# Tuning an antibody Fv against a DUF6894 protein

The target is a DUF6894 domain-containing protein from Alphaproteobacteria, and the sequence shown may be one domain of it. Its binding site spans strands and loops that mix hydrophobic and charged side chains.

Target sequence: MPKYFIDVAEGTHFIEDEVGTILPDRESGRQVALQSLSDMIKEDLPTGENQTFIATVRDEQGEESYCAKITLSARSSTPLA

Starting Fv: VH: EVQLQQSGPELVKPGASVKMSCKASGYTFEFINMHWVKQKPGQGLEWIGYIDPDNGNTKYNEKFKGKATLTSDKSSSTAYMELSSLTSEDSAVYYCAREVLFLYWGQGTLVTVSA VL: DIVMTQSPATLSVTPGDRVSLSCRASQSVENYLHWYRQKSHESPRLLIKYGTSLASGIPSRFSGSGSGSDFTLSINSVEPEDVGVYYCQNNYKDRYTFGSGTKLEIK

Modelled complex:
């Protein structure tokens, strides 16, 4: 089974996956990337008005097969638009 | 594989403008900021700015405000930099580089400003 | 802006020497300091990320230390292929600054 590497970033903070995970296919890599973004936001609640979170799936050859981006845009406003 | 292919060298006259390109492949172009870096012959690296290809937002080094204009085209996965009012101080190699860490660089575009 | 000061400007060494290159920031950049090497006629290549972490595919003879405002890149046994210019670079708080560079030469 192929090995995949899931890199994550929040702004200029980048966590490169140096270990990798053996997964059956690219769809499994996509699922893990999305889970990683969800977990990161859940555990480290964003504090700014605009924040960007990115997960990238790489294979052993360095090919990037999937990239997911979550953007938070928040304002202190009442009423909301 | 991630690749950044830059346009060829430019020989231009003082006072003119030049626009160079950086074509990206192997990743989702609009999701990741593209940076530009200047290197005068025999000198160090100087950060110019970046563009967010998703929404067109830019950030510039103060030294390059009014000198450089960054744009991009999602449909062709290409970032552009235009340099205006050229002088000999603008003669340099210009690189594009992909965020977050600069793991991927273009090969550089040589600009020579000569009367 | 954060000024990155590198020393020495030029370092001439013999293969096998241990060398250390210094980078000092005008204010703390925490660990948001990265090292690149640029060989002649090439684009820069990332060596060390976040002050201490070796980038993928970089030989273990390279190491980084420091945090805050004082950083060091070390090569424990210089090889001829290590010739080039070494730059530190910070991306602290969405700001981007390169150091002045240290040129490494072989005698």
């Amino acid at each position: 089974m192929p090995k995949y590497f899931i890199d994550v970033a929040e702004g200029t903070h980048f966590i490169e996956d140096e270990v990798g995970t053996i997964l059956p296919d690219r769809e499994s890599g996509r699922q893990v990337a999305l889970q990683s973004l969800s977990d990161m936001i859940k555990e480290d609640l964003p504090t700014g008005e605009n924040q960007t979170f990115i997960a990238t799936v790489r294979d052993e050859q360095g090919e990037e097969s999937y990239c997911a981006k979550i953007t938070l845009s928040a304002r202190s406003s009442t009423p909301l638009a | 594989e991630v690749q950044l292919q830059q346009s060829g060298p430019e020989l231009v006259k003082p006072g003119a403008s030049v626009k160079m390109s950086c074509k990206a492949s192997g990743y989702t172009f609009e999701f990741i900021n593209m940076h530009w870096v200047k290197q005068k012959p025999g000198q160090g690296l100087e950060w110019i700015g970046y563009i967010d290809p998703d929404n067109g937002n830019t950030k510039y080094n103060e030294k390059f405000k009014g000198k450089a204009t960054l744009t991009s085209d999602k449909s062709s996965s290409t970032a552009y930099m235009e340099l205006s009012s050229l002088t000999s101080e603008d003669s340099a190699v210009y690189y594009c580089a992909r965020e977050v860490l600069f793991l991927y660089w273009g090969q550089g575009t040589l600009v020579t400003v000569s009367a | 802006d954060i000024v990155m000061t590198q020393s020495p400007a030029t370092l001439s060494v013999t293969p096998g020497d241990r060398v250390s290159l210094s980078c000092r920031a005008s204010q703390s950049v925490e660990n948001y300091l990265h090292w690149y090497r640029q060989k002649s006629h090439e684009s820069p290549r990332l060596l060390i990320k976040y002050g201490t972490s070796l980038a993928s595919g970089i030989p273990s003879r390279f190491s980084g230390s420091g945090s805050g405002s004082d950083f060091t890149l070390s090569i424990n046994s210089v090889e001829p292929e290590d010739v080039g210019v070494y730059y530190c670079q910070n991306n602290y708080k969405d700001r981007y600054t390169f150091g002045s560079g240290t040129k490494l030469e072989i005698k």

All structures and binding effects described here come from prediction rather than experiment. Antibody residues carry the prefix VH or VL and are numbered sequentially along each chain; unprefixed residues belong to the target. Each step modifies the current lead, the best design so far.

## Step 1: VH D54E

Problem: VH D54, in CDR-H2, only grazes target K69. What does a longer acidic side chain do?

Solution: The modelled interaction gets stronger, and this variant becomes the current lead. VH E54 forms a salt bridge with K69, probably because its extra methylene brings the charge within reach. VL N91 also gains a hydrogen bond to the T12 backbone.

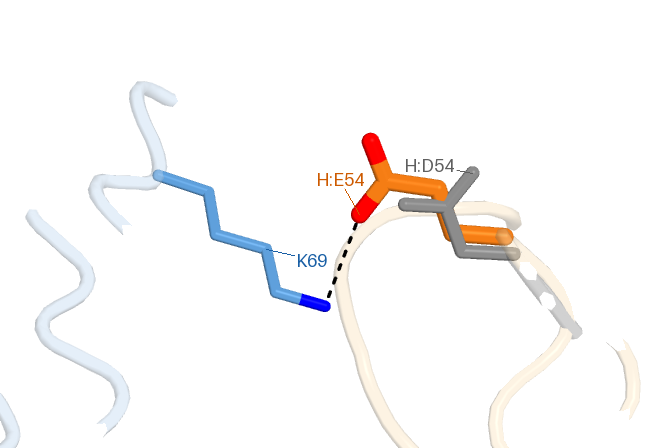
VH D54E is shown with the old side chain in gray, the new one in orange and target K69 in blue. Throughout, dashed lines are the polar contacts of just the one model drawn; some don't hold up in repeat predictions, and the text doesn't count them.

## Step 2: VH F31N and VL Y50S/S56N

Problem: VH F31 in CDR-H1 rests on target C67 and K69. In CDR-L2, VL Y50 contacts H13 and hydrogen-bonds to the backbone of T12 and F14, while VL S56 hydrogen-bonds to E16. How do these mutations fare?

Solution: The modelled interaction becomes much weaker, so the lead stands. No reliable pose emerges. Losing two aromatic surfaces is a plausible cause, though the three effects cannot be separated.

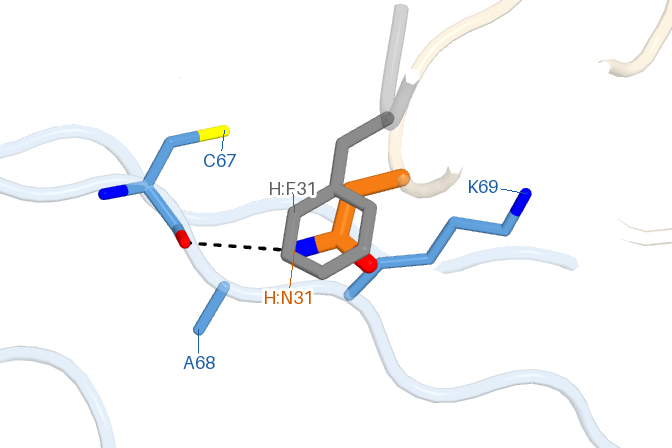
VH F31N is shown beside target C67, A68 and K69.

## Step 3: VH G26F/R98Q and VL Y32D

Problem: VH G26 in CDR-H1 brushes target E64, VH R98 in CDR-H3 forms a salt bridge with it, and VL Y32 in CDR-L1 lies against H13. What follows from changing all three?

Solution: A far weaker modelled interaction rules out this set. The Fv cannot be placed confidently. The lost positive charge, the lost ring or the added bulk could each be responsible.

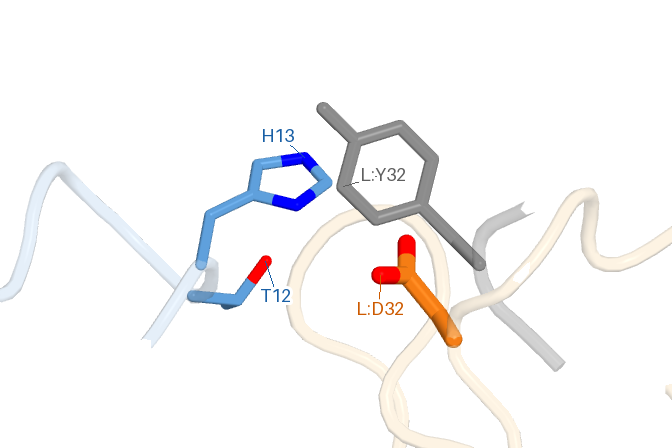
VL Y32D appears with target T12 and H13.

## Step 4: VH L101P/F102K and VL N31D

Problem: In CDR-H3, VH L101 contacts target F14. Neither VH F102 nor VL N31, in CDR-L1, has a steady target partner. What does this combination do?

Solution: It strengthens the modelled interaction, and all three mutations are carried forward. VH P101 sits on the strand residues D7, V8, I54 and T56. VH K102 forms a salt bridge with E16, which VL K49 gives up, but also lies against the like-charged R58. VL D31 makes no steady contact.

Elsewhere, VH V2 and VH G26 gain backbone-to-backbone hydrogen bonds with G62 and E64 respectively, VH Y27 meets E64, and VH V100 leaves T12. A reshaped CDR-H3 may reseat the Fv, although this step alone cannot credit any one mutation.

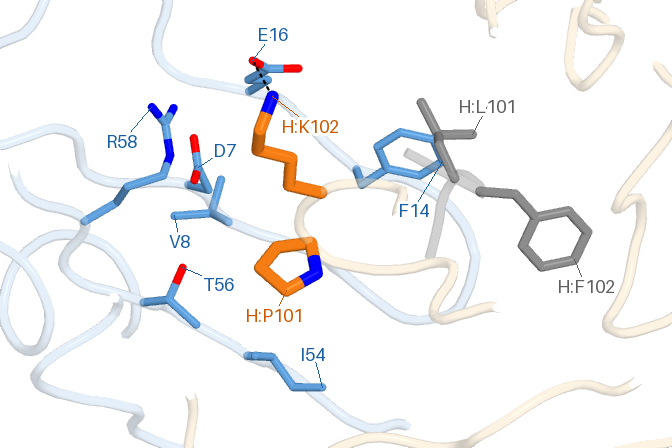
VH L101P/F102K is shown with target D7, V8, F14, E16, I54, T56 and R58, with the old binder laid onto the new pose.

## Step 5: VH P101Y

Problem: VH P101 touches target D7, V8, I54 and T56. How does tyrosine compare?

Solution: The modelled interaction weakens sharply, and proline stays. There is no trustworthy pose to inspect, but tyrosine may be too bulky here, and it lacks the ring closure that restrains proline's backbone.

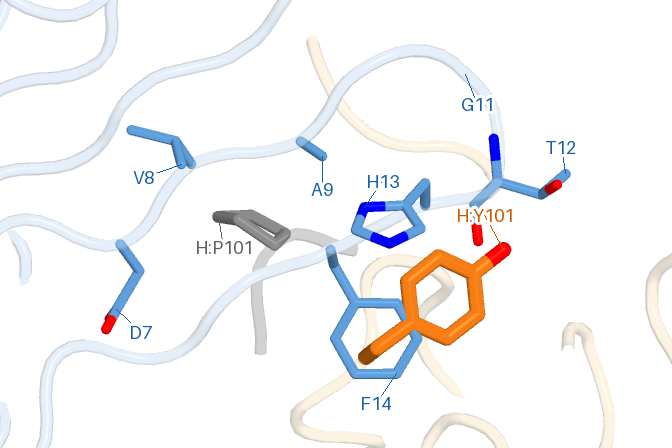
VH P101Y is laid onto the earlier design's pose, near target D7, V8, A9 and G11 through F14.

## Step 6: VH T28L/E99N

Problem: VH T28 in CDR-H1 just reaches target C67, and VH E99 in CDR-H3 skims T12 and F14. What happens when both change?

Solution: The modelled interaction is about the same, and the lead is retained. VH L28 nestles against Y66 and C67, while VH N99 only grazes F14. VH L103, VL H34 and VL K49 also gain contact with F14. The contacts do not explain why no benefit follows.

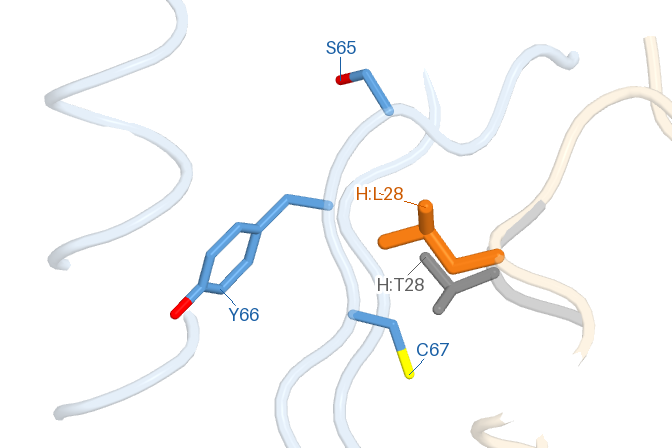
VH T28L is shown beside target S65, Y66 and C67.

## Step 7: VH D52T/P101F and VL Y32K

Problem: VH D52 in CDR-H2 forms a salt bridge with target K69, VH P101 covers the strand patch around V8, and VL Y32 contacts H13. What is the effect of replacing them?

Solution: The modelled interaction gets much weaker, and none of the mutations is kept. VH T52 scarcely reaches K69, and VL K32 merely brushes T12. VH F101 keeps proline's partners and adds A9, but the backbone bonds to G62 and E64 disappear. Together, these losses probably outweigh a VH T28 contact with C67 and the restored bridge from VL K49 to E16.

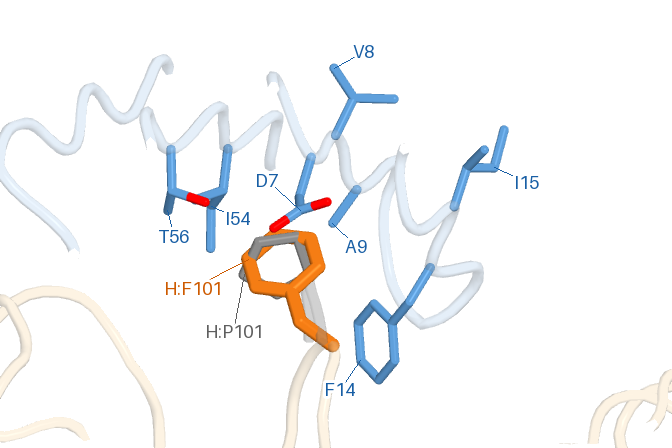
VH P101F appears with target D7, V8, A9, F14, I15, I54 and T56.

## Step 8: VH F31K

Problem: VH F31 lies against target C67 and K69, and its backbone hydrogen-bonds to K69. What does lysine do here?

Solution: It leaves the modelled interaction far weaker, so phenylalanine remains. The pose is uncertain. Lysine removes a flat hydrophobic surface and would bring a positive charge near K69, both likely penalties.

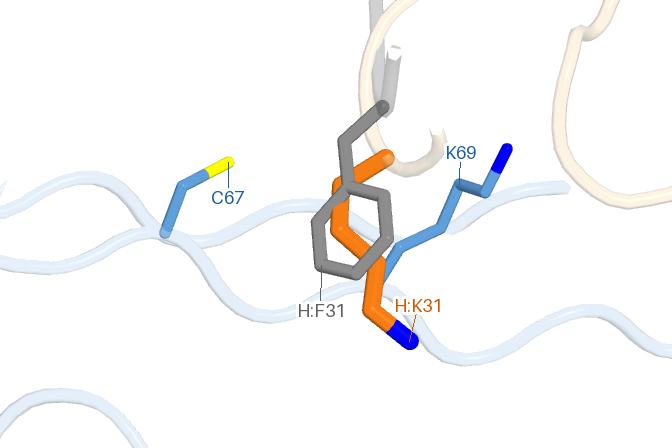
VH F31K is shown with target C67 and K69.

## Step 9: VH P101S

Problem: How does a small polar residue compare with VH P101 against target D7, V8, I54 and T56?

Solution: The modelled interaction weakens greatly, and the lead is unchanged. VH S101 retains only D7. The backbone bonds to G62 and E64 and the VH Y27 contact are lost, although VH T28 reaches C67 and VL K49 pairs with E16. Serine probably offers too little nonpolar surface and backbone restraint.

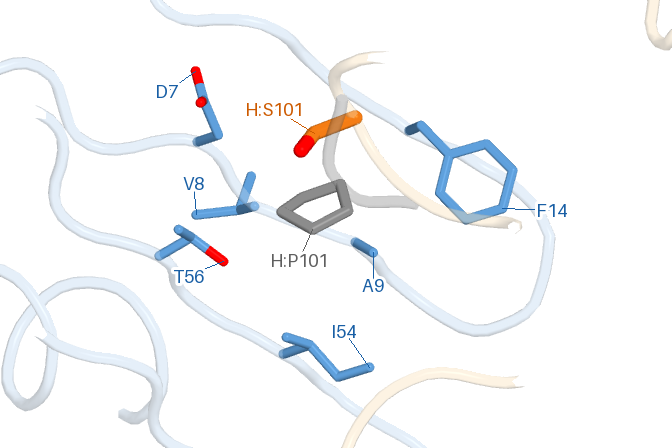
VH P101S is shown near target D7, V8, A9, F14, I54 and T56.

## Step 10: VH D52K and VL Y32I/Y50G

Problem: VH D52 pairs with target K69, and VL Y32 touches H13. VL Y50 contacts H13 and F14 and hydrogen-bonds to the backbone of T12 and F14. How does this set perform?

Solution: With a much weaker modelled interaction, it is dropped. No dependable pose is found. Repulsion from K69 and the removal of both rings around H13 may all contribute.

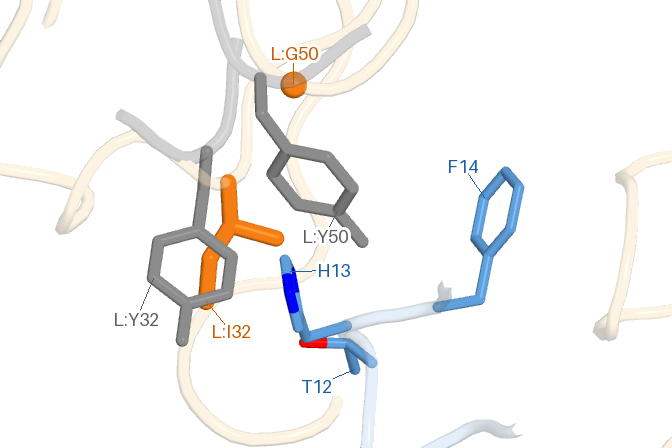
VL Y32I/Y50G appears beside target T12, H13 and F14.

## Step 11: VH P101L

Problem: VH P101 rests on target D7, V8, I54 and T56. What if the original leucine returns while the other step 4 mutations remain?

Solution: The modelled interaction gets far weaker, so proline is kept. VH L101 goes back to F14, and the backbone bonds from VH V2 and VH G26 vanish, although VH T28 gains contacts with E64 and C67. This reversal isolates proline's importance in the current lead, probably through the loop shape it favors.

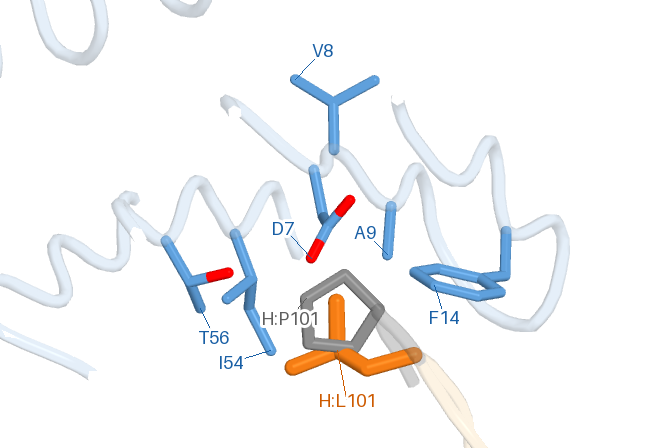
VH P101L is shown with target D7, V8, A9, F14, I54 and T56.

## Step 12: VL N91D

Problem: VL N91 in CDR-L3 sits against target T12, with hydrogen bonds involving each residue's backbone. What does a similarly shaped acid do?

Solution: The modelled interaction falls steeply, and asparagine stays. The Fv has no confident placement. Aspartate lacks the amide's hydrogen-bond donor and may bury an unpaired charge.

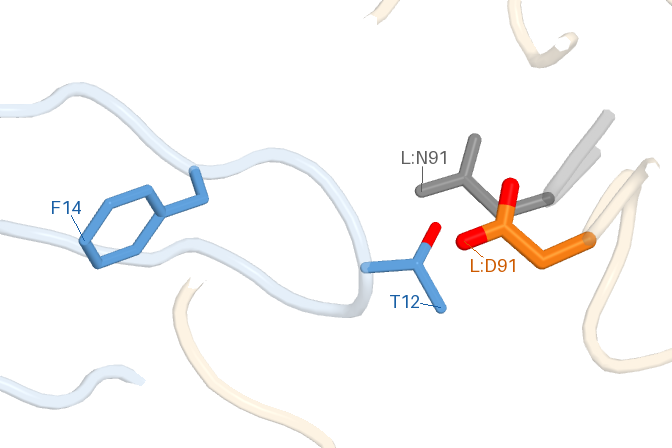
VL N91D appears with target T12 and F14.

## Step 13: VH E30D and VL Y50F

Problem: VH E30 in CDR-H1 has no steady target contact. VL Y50 touches target H13 and F14 and hydrogen-bonds to the backbone of T12 and F14. What comes of shortening the acid and removing the hydroxyl?

Solution: A stronger modelled interaction brings both mutations into the lead. VL F50 loses the hydrogen bonds but stays against H13 and F14, while VH D30 still has no steady partner. VH T28 gains contact with C67, and VL H34 with F14. The ring appears to matter more than its hydroxyl, but either mutation could account for the gain.

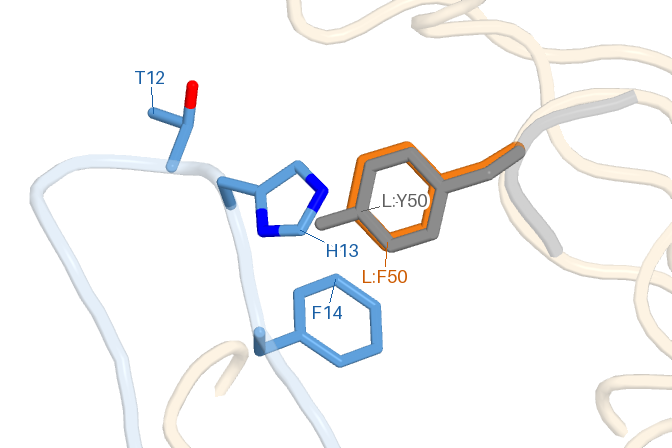
VL Y50F is shown beside target T12, H13 and F14.

## Step 14: VH R98L

Problem: VH R98 forms a salt bridge with target E64. How does a hydrophobic replacement fare?

Solution: The modelled interaction is much weaker, so arginine remains. No reliable pose is available, but leucine cannot form the bridge and may leave E64 without a countercharge.

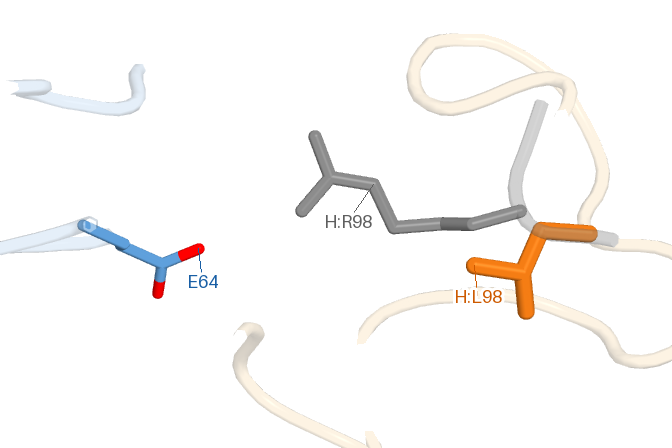
VH R98L is shown with target E64.

## Step 15: VL D94N

Problem: VL D94 in CDR-L3 makes glancing contact with target T12. What happens when its charge is removed?

Solution: The modelled interaction is essentially unchanged, and the lead stands. VL N94 also only grazes T12, suggesting that the charge matters little here.

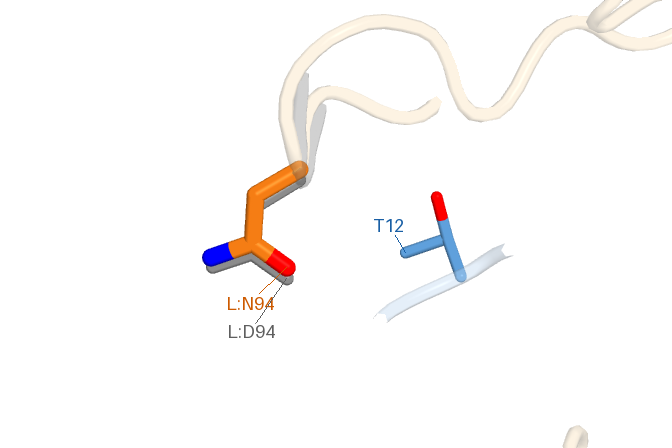
VL D94N appears beside target T12.

## The resulting design

The best design is the lead from step 13, carrying VH E30D/D54E/L101P/F102K and VL N31D/Y50F. Its modelled interaction is far stronger than that of the starting Fv, and its interface is predicted with confidence.

Final Fv: VH: EVQLQQSGPELVKPGASVKMSCKASGYTFDFINMHWVKQKPGQGLEWIGYIDPENGNTKYNEKFKGKATLTSDKSSSTAYMELSSLTSEDSAVYYCAREVPKLYWGQGTLVTVSA VL: DIVMTQSPATLSVTPGDRVSLSCRASQSVEDYLHWYRQKSHESPRLLIKFGTSLASGIPSRFSGSGSGSDFTLSINSVEPEDVGVYYCQNNYKDRYTFGSGTKLEIK

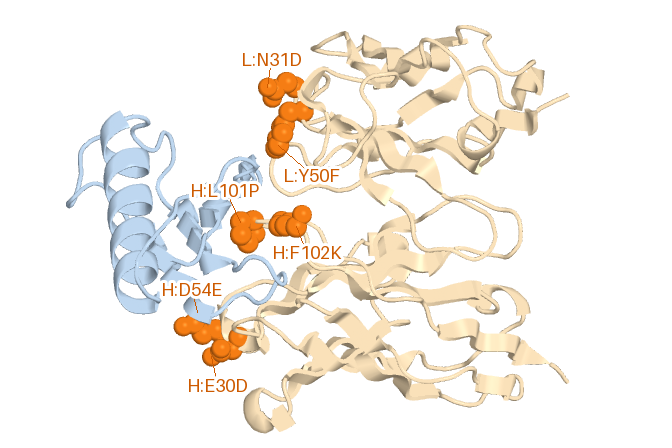
The whole final complex shows the target in pale blue, the binder in pale orange and the side chains that differ from the start as orange spheres.

## What this target wants from a binder

The predictions favor proline at VH 101 against target D7, V8, I54 and T56, accompanied by backbone bonds from VH V2 and VH G26 to G62 and E64. They also favor complementary charges: VH D52 and VH E54 around K69, and VH R98 opposite E64. VH K102 pairs with E16, although its own contribution is not isolated.

The preferred design places phenylalanine at VH 31 against C67 and K69, and a neutral amide at VL 91 beside T12. Aromatic rings at VL 32 and VL 50 cover the H13 and F14 region, though support for these comes only from combined mutations.

The predictions argue against replacing VH P101, putting lysine at VH 31, removing the positive charge at VH 98 or placing an acid at VL 91. Extra contacts alone do not ensure a stronger modelled interaction.